# Designing a minibinder for a periplasmic fimbrial chaperone

Target, a periplasmic fimbrial chaperone from Enterobacterales (possibly a single domain): MKGTPEDVAGNLRWVETGNKLKVENPTPFYMNLASVTVGGKPITGLEYIPPFADKTLNMPGGTRGDIEWSIITDFGGESHPFHYVLK

Starting design, a 92-residue minibinder: SPFTVKNGLRDIRENRKLLRLGSAEAREIVSRSLERSVREFAREAERVGFPPERIDEILSLARSFDARELKRGINLFTLQVNRFAHELELRQ

Predicted structure:
Amino acid sequence: MKGTPEDVAGNLRWVETGNKLKVENPTPFYMNLASVTVGGKPITGLEYIPPFADKTLNMPGGTRGDIEWSIITDFGGESHPFHYVLK
Amino acid sequence: SPFTVKNGLRDIRENRKLLRLGSAEAREIVSRSLERSVREFAREAERVGFPPERIDEILSLARSFDARELKRGINLFTLQVNRFAHELELRQ
């Protein structure tokens, strides 16, 4: 595949479903989450998302707001943050 | 049985805990443990039929490992363990 996961990590899609936060990976890359915050509050139990797949994370009760995330890069670093506004 | 994935994940968790101590001694312990964990994971991956180029990629971590870059080493190992776990999942 051309490019790196960092080039397209901004394409992750986030869906709230009750007390769960679903992340969808529409890319051909593994997306290994390094950090995730919702409304500034860190999410634990981070997952990797295989190519063209989705995963579900638990949200603490009452957690709402914009989502920020970063990934582990191919060189073992942490990407710049990406941002999504939950509706 | 997929004990190789479980062992890799356990080793990652233990090395992360030790690294939080922040001492030079803890970093040396993590450095040696991480190298051993990478080599053990590579051996198990080879046994279950992982392609040679993927084995070489895993082993390169042990050759380029630097105690001052332990967070990077753990992150790189995490990428390999997660990819291996997913590939095993696809075979089922």

The site consisted of target loops, with Y30, N32, Y48 and P50 on one side and I72, F75 and G76 on the other. The binder laid its helix 4 across both patches.

All structures and effects described here were computed, and none was measured. Each variant carried binder mutations and was compared with the template, the best design up to that point, beginning with the starting design.

## 1. R72P

Binder R72, in helix 4, hydrogen-bonded to the backbone of target F75 and lay against F75 and G76. Proline greatly reduced predicted binding, and no reliable pose emerged. Proline has no hydrogen-bond donor and tends to distort helices, so either the lost contacts or a strained backbone could have been responsible.

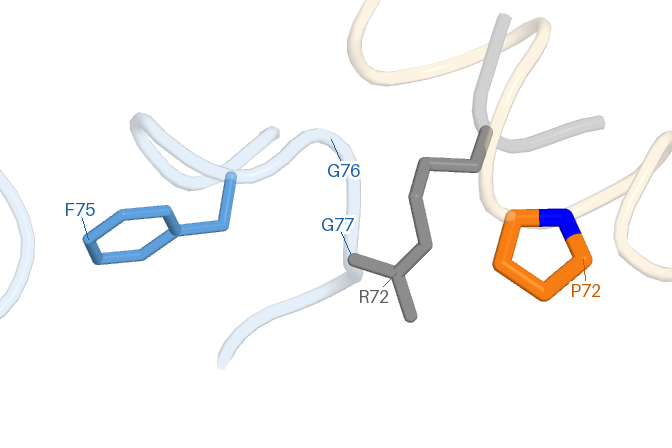
R72P near target F75, G76 and G77, overlaid on the template pose, with the old side chain gray, the new one orange and target residues blue. Here and below, any dashes link polar atoms that lie close in one sampled model; the description keeps to bonds found in a majority of the models.

## 2. L76A

One helical turn along, binder L76 rested on target F75 and G76. The calculation strongly disfavored alanine and could not place the binder with confidence. A methyl group was probably too short to cover the phenylalanine and the exposed backbone at the glycine.

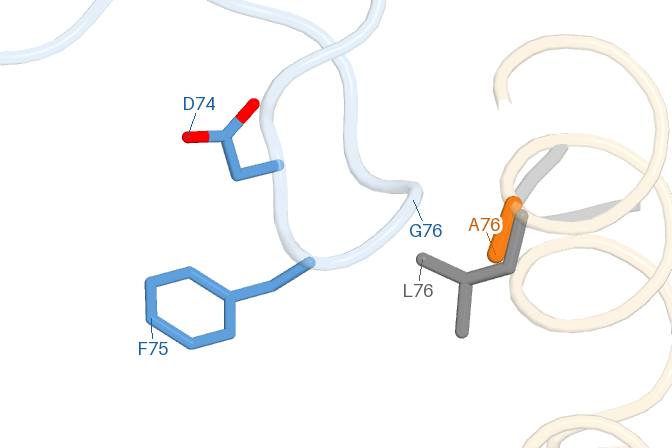
L76A beside target D74, F75 and G76.

## 3. K71R and N82H

In helix 4, binder K71 grazed target E78, while binder N82 hydrogen-bonded to target N32 and contacted Y48. The pair was predicted to destabilize the complex severely, leaving the pose uncertain. Arginine kept the charge, whereas histidine changed the shape of a hydrogen-bonding group. That made N82H the likelier cause, although the two were not separated.

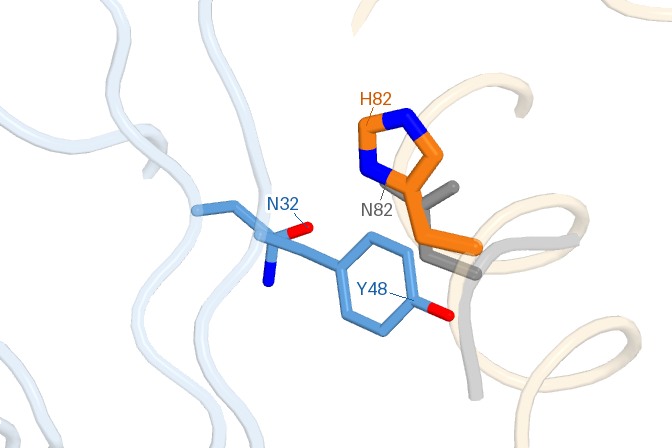
N82H beside target N32 and Y48.

## 4. L76F and L79K

Binder L76 covered target F75 and G76, and binder L79, midway along the contact face, sat against target N32 and I72. Predicted binding was sharply reduced, with no dependable pose. The aromatic ring may have fitted poorly, or lysine may have brought a charge into a spot suited to hydrocarbon.

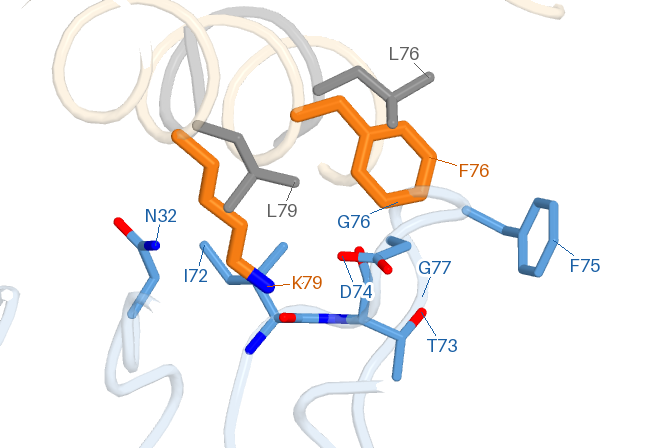
L76F and L79K on the template pose, near target N32, I72, F75 and G76.

## 5. N82I

This mutation replaced only binder N82, the partner of target N32 and Y48. It was heavily disfavored by the calculation, and the binder's position became uncertain. Isoleucine is branched close to the backbone and its side chain cannot hydrogen-bond, which suggested that the small amide of asparagine suited target N32 in both shape and chemistry.

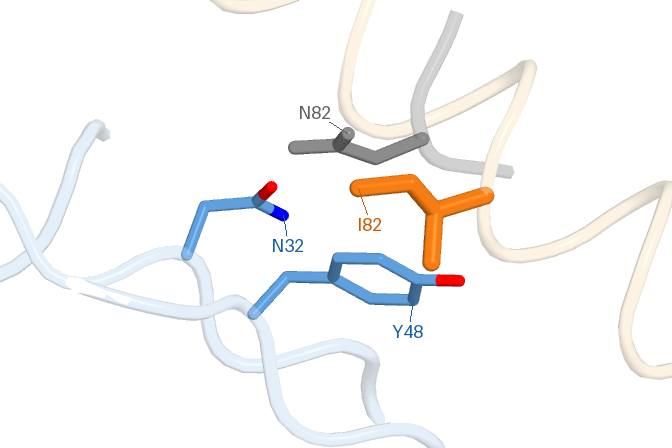
N82I on the template pose, beside target N32 and Y48.

## 6. L79E and N82S

Binder L79 and N82 both met target N32, with the leucine also touching I72 and the asparagine Y48. Predicted binding was much reduced, and no trustworthy pose was found. Glutamate would place a charge beside the nonpolar target I72, and serine, though polar, might not reach N32. Either could have contributed.

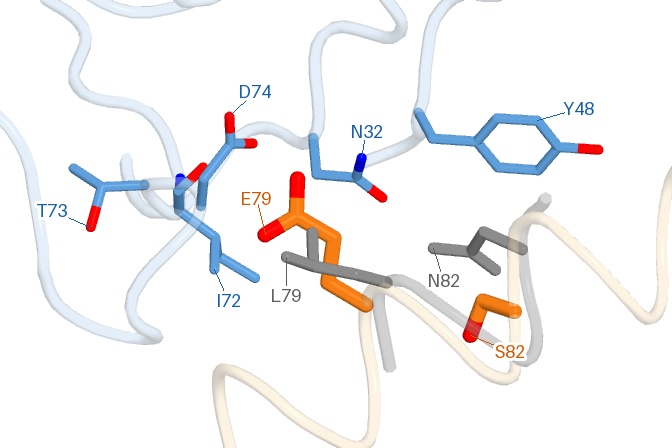
L79E and N82S on the template pose, near target N32, Y48 and I72.

## 7. K6E

Binder K6, in helix 1, had no persistent contact with the target. Reversing its charge improved predicted binding, and K6E entered the template. The glutamate made no lasting contact either, so the interface offered no explanation. A negative charge near the start of a helix can favor its folding, which was one possible reason.

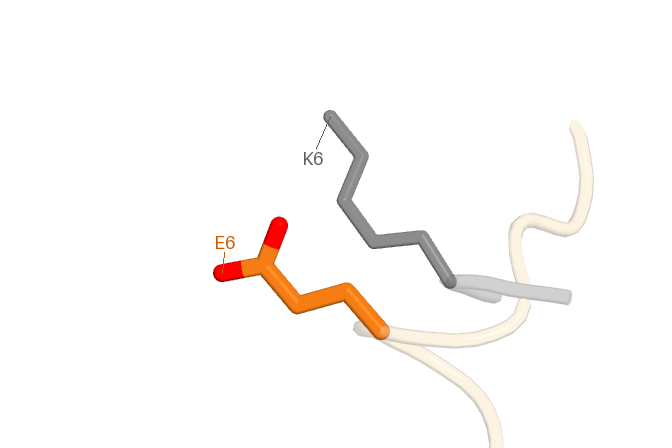
K6E, with no target residue close enough to draw.

## 8. R16E and H86V

Binder R16, in helix 1, brushed target I72, and binder H86, in helix 4, lay against target Y30, Y48 and P50. Together the mutations were predicted to destabilize the complex greatly, and the pose was unresolved. Valine probably could not replace a flat ring among two tyrosines and a proline, though the charge reversal may also have mattered.

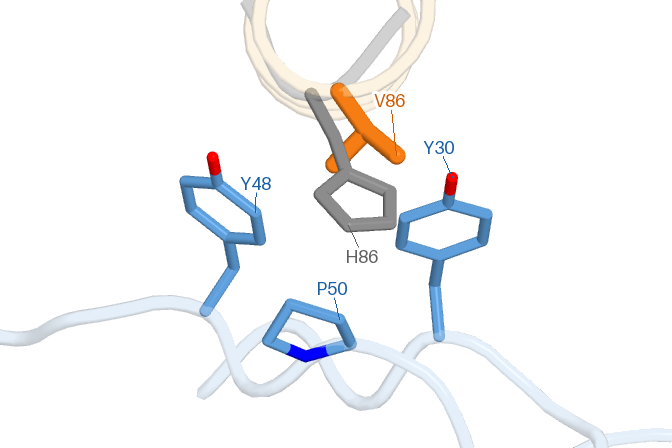
H86V on the template pose, among target Y30, Y48 and P50.

## 9. L76A and L79R

Binder L76 contacted target F75 and G76, while binder L79 now reached target D74 as well as N32 and I72. The calculation strongly disfavored this variant and gave no reliable placement. L76A had been very costly alone, so arginine's effect could not be judged, except that any attraction to target D74 did not make up the loss.

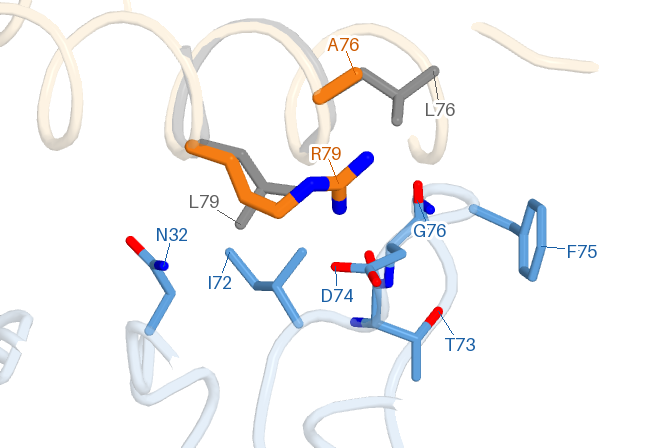
L76A and L79R on the template pose, near target N32, I72, D74 and F75.

## 10. N75Y and N82L

Binder N75, in helix 4, touched target I72 and G76 and hydrogen-bonded to the G76 backbone. Binder N82 bonded to target N32 and touched Y48. Replacing both reduced predicted binding by a wide margin and left the pose in doubt. Two compact polar anchors had given way to larger, more hydrophobic groups, a plausible reason for the drop.

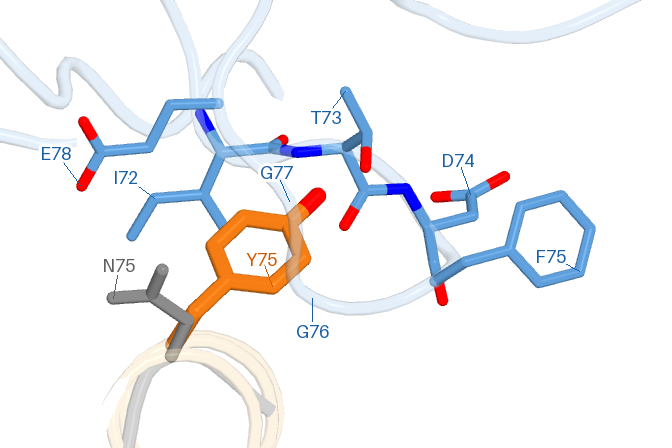
N75Y on the template pose, beside the target loop from I72 to E78.

## 11. L21E

Binder L21, in helix 1, made no sustained contact with the target. Glutamate there was predicted to destabilize the complex markedly. It too stayed clear of the target, so contacts did not account for the result. The leucine may have helped hold the binder's own helices together.

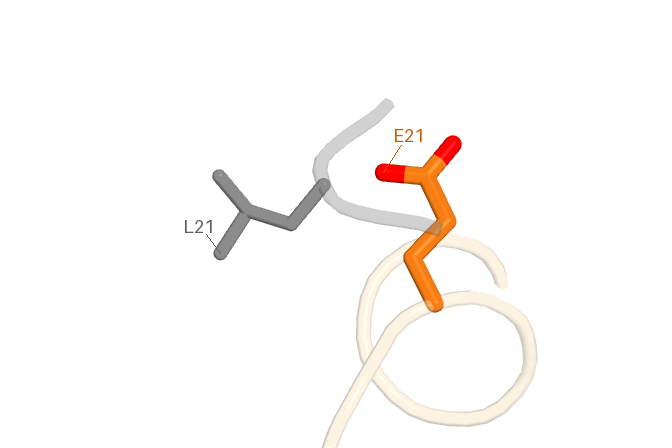
L21E, with the template laid onto the variant's pose and no target residue in range.

## 12. P51E and P52A

These neighboring prolines lay in a binder loop, without regular target contacts. The double mutation was favored by the calculation and joined K6E in the template. Neither new residue engaged the target. Freeing the loop backbone or adding negative charge might have helped, but the two mutations could not be credited separately.

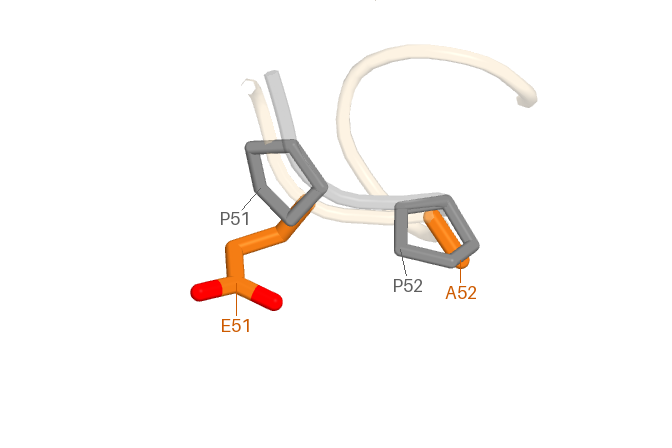
P51E and P52A, with no target residue nearby.

## 13. R72P

Proline was tried again in the updated template, where binder R72 bonded to the backbone of target F75 and rested on G76. Predicted binding was again greatly reduced, with no credible pose. The distant mutations had apparently not eased the need for arginine's contacts or for an intact helix.

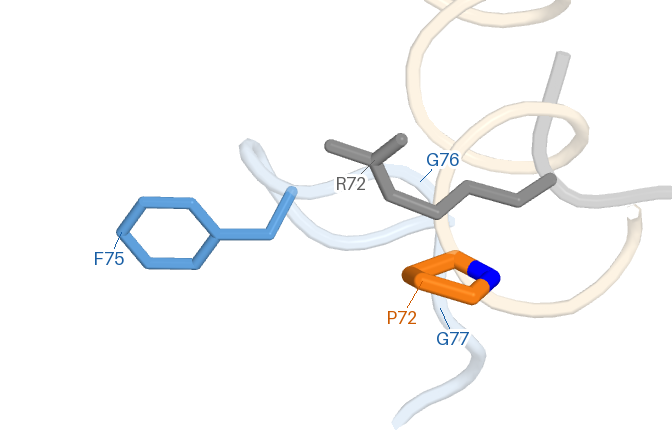
R72P on the template pose, near target F75, G76 and G77.

## 14. L76Q and A85K

Binder L76 lay on target F75 and G76, and binder A85, in helix 4, only skimmed target Y48. The calculation disfavored the pair by a large margin. Yet binder Q76 touched target F75 and hydrogen-bonded to its backbone, binder K85 leaned on target Y48, and binder R72 regained contact with the target's F75.

These gains may not have repaid the loss of nonpolar cover over target G76. That would fit a preference for leucine at binder position 76, although A85K could have shared in the cost.

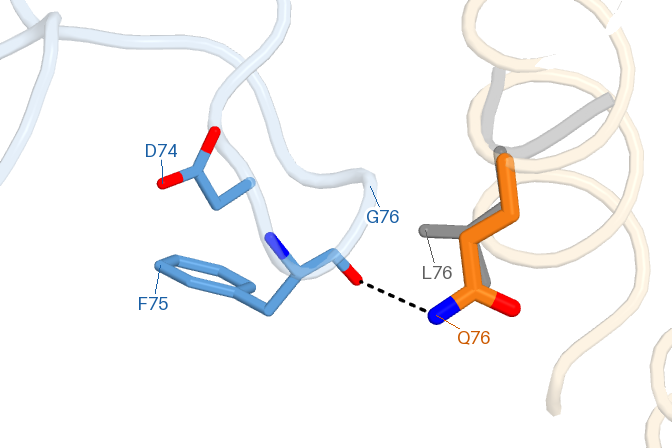
L76Q beside target D74, F75 and G76.

## 15. P2R and R54P

Binder P2 and R54 sat in loops, and neither held a contact with the target. With both replaced, predicted binding was improved, and the pair was carried into the template. The new residues also stayed off the target. Elsewhere, binder R72 settled against target F75, while binder K71 lost a salt bridge it had formed with target E78. A small indirect adjustment of the interface was possible, but the contacts gave no clear cause.

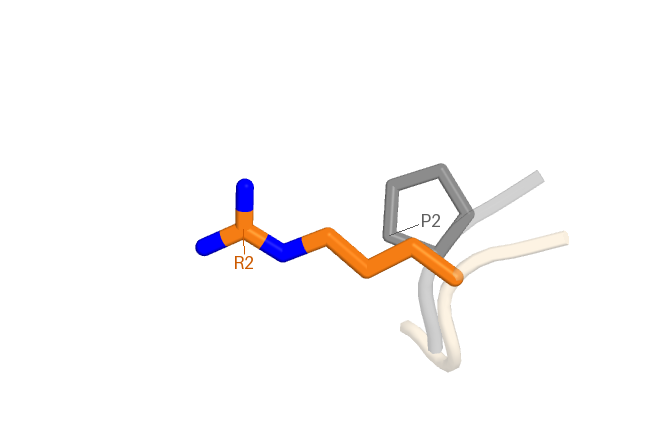
P2R, with no target residue close enough to show.

## 16. R72L and L79M

Binder R72 bonded to the backbone of target F75 and touched F75 and G76, while binder L79 met target N32, I72 and D74. The variant was predicted to destabilize the complex substantially. The binder adopted a different pose, with its L72 off the target and its M79 on target F75. Like proline, leucine lacks arginine's hydrogen-bond donors, which may have released this anchor, though methionine's share was unknown.

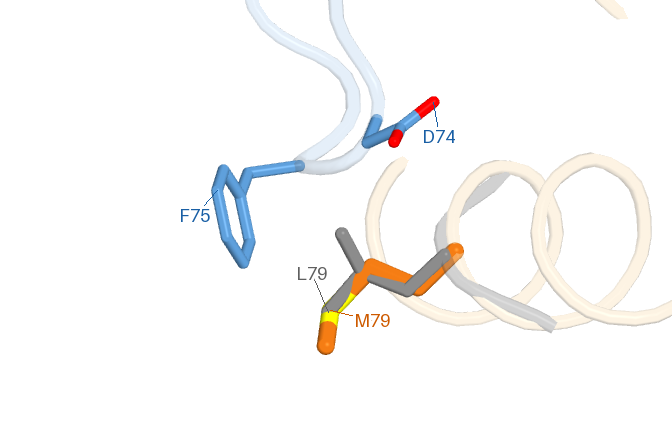
L79M near target D74 and F75, with the template laid onto the variant's pose.

## 17. R10E and A26S

Binder R10, in helix 1, and A26, in helix 2, had no stable target contacts. Predicted binding was essentially unchanged, and the template was kept. Neither replacement reached the target, consistent with tolerant positions outside the interface.

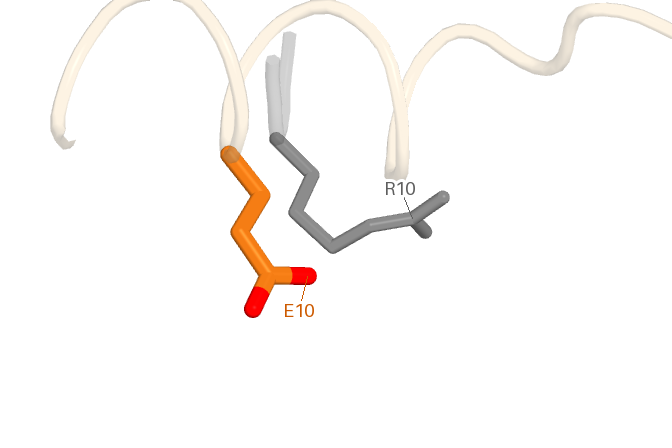
R10E, with no target residue within range.

## 18. N75E and N82Y

Binder N75 hydrogen-bonded to the backbone of target G76 and touched I72, while binder N82 bonded to target N32 beside Y48. The calculation strongly disfavored the pair and produced no convincing pose. Glutamate cannot donate a hydrogen bond as asparagine does, and tyrosine may have crowded target N32 and Y48, but neither was tested alone.

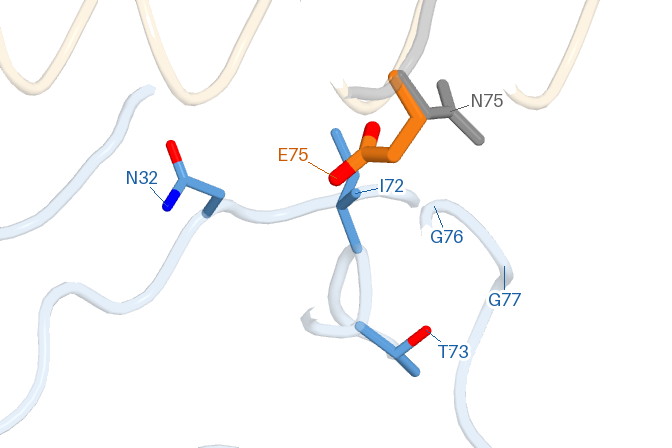
N75E on the template pose, near target I72, G76 and G77.

## The final design

The best design overall was variant 15: SRFTVENGLRDIRENRKLLRLGSAEAREIVSRSLERSVREFAREAERVGFEAEPIDEILSLARSFDARELKRGINLFTLQVNRFAHELELRQ

It carried P2R, K6E, P51E, P52A and R54P, none in steady contact with the target, and its predicted binding was greatly improved over the start. Its confidently modelled interface used the original helix 4 residues, with binder L79 also touching target D74 and binder H86 also hydrogen-bonding to target Y30.

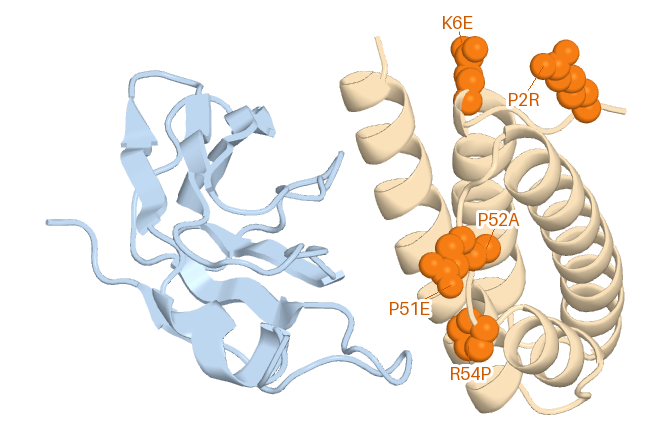
The final complex, with the target pale blue, the binder pale orange and side chains that differ from the start as orange spheres.

## What the predictions favor for this target

The predictions favored a helix that combined hydrogen bonds with closely fitted nonpolar side chains. At the target loop around F75 and G76, this meant binder R72 and N75 bonding to the backbone and binder L76 covering both residues. In the middle, binder L79 lay against target I72, and the small amide of binder N82 paired with target N32. At the other end, the ring of binder H86 met target Y30, Y48 and P50.

Support was most direct for binder positions 72, 76 and 82, since 75, 79 and 86 were changed only in pairs. Binder T78 and R83, touching target I72 and Y30 respectively, went untested.

The calculations argued against proline at binder position 72, a shortened side chain at 76, isoleucine at 82 and, less directly, charge at 79. They favored preserving this face and varying the binder's loops and the start of helix 1, with the caution from L21E that a position away from the target could still matter.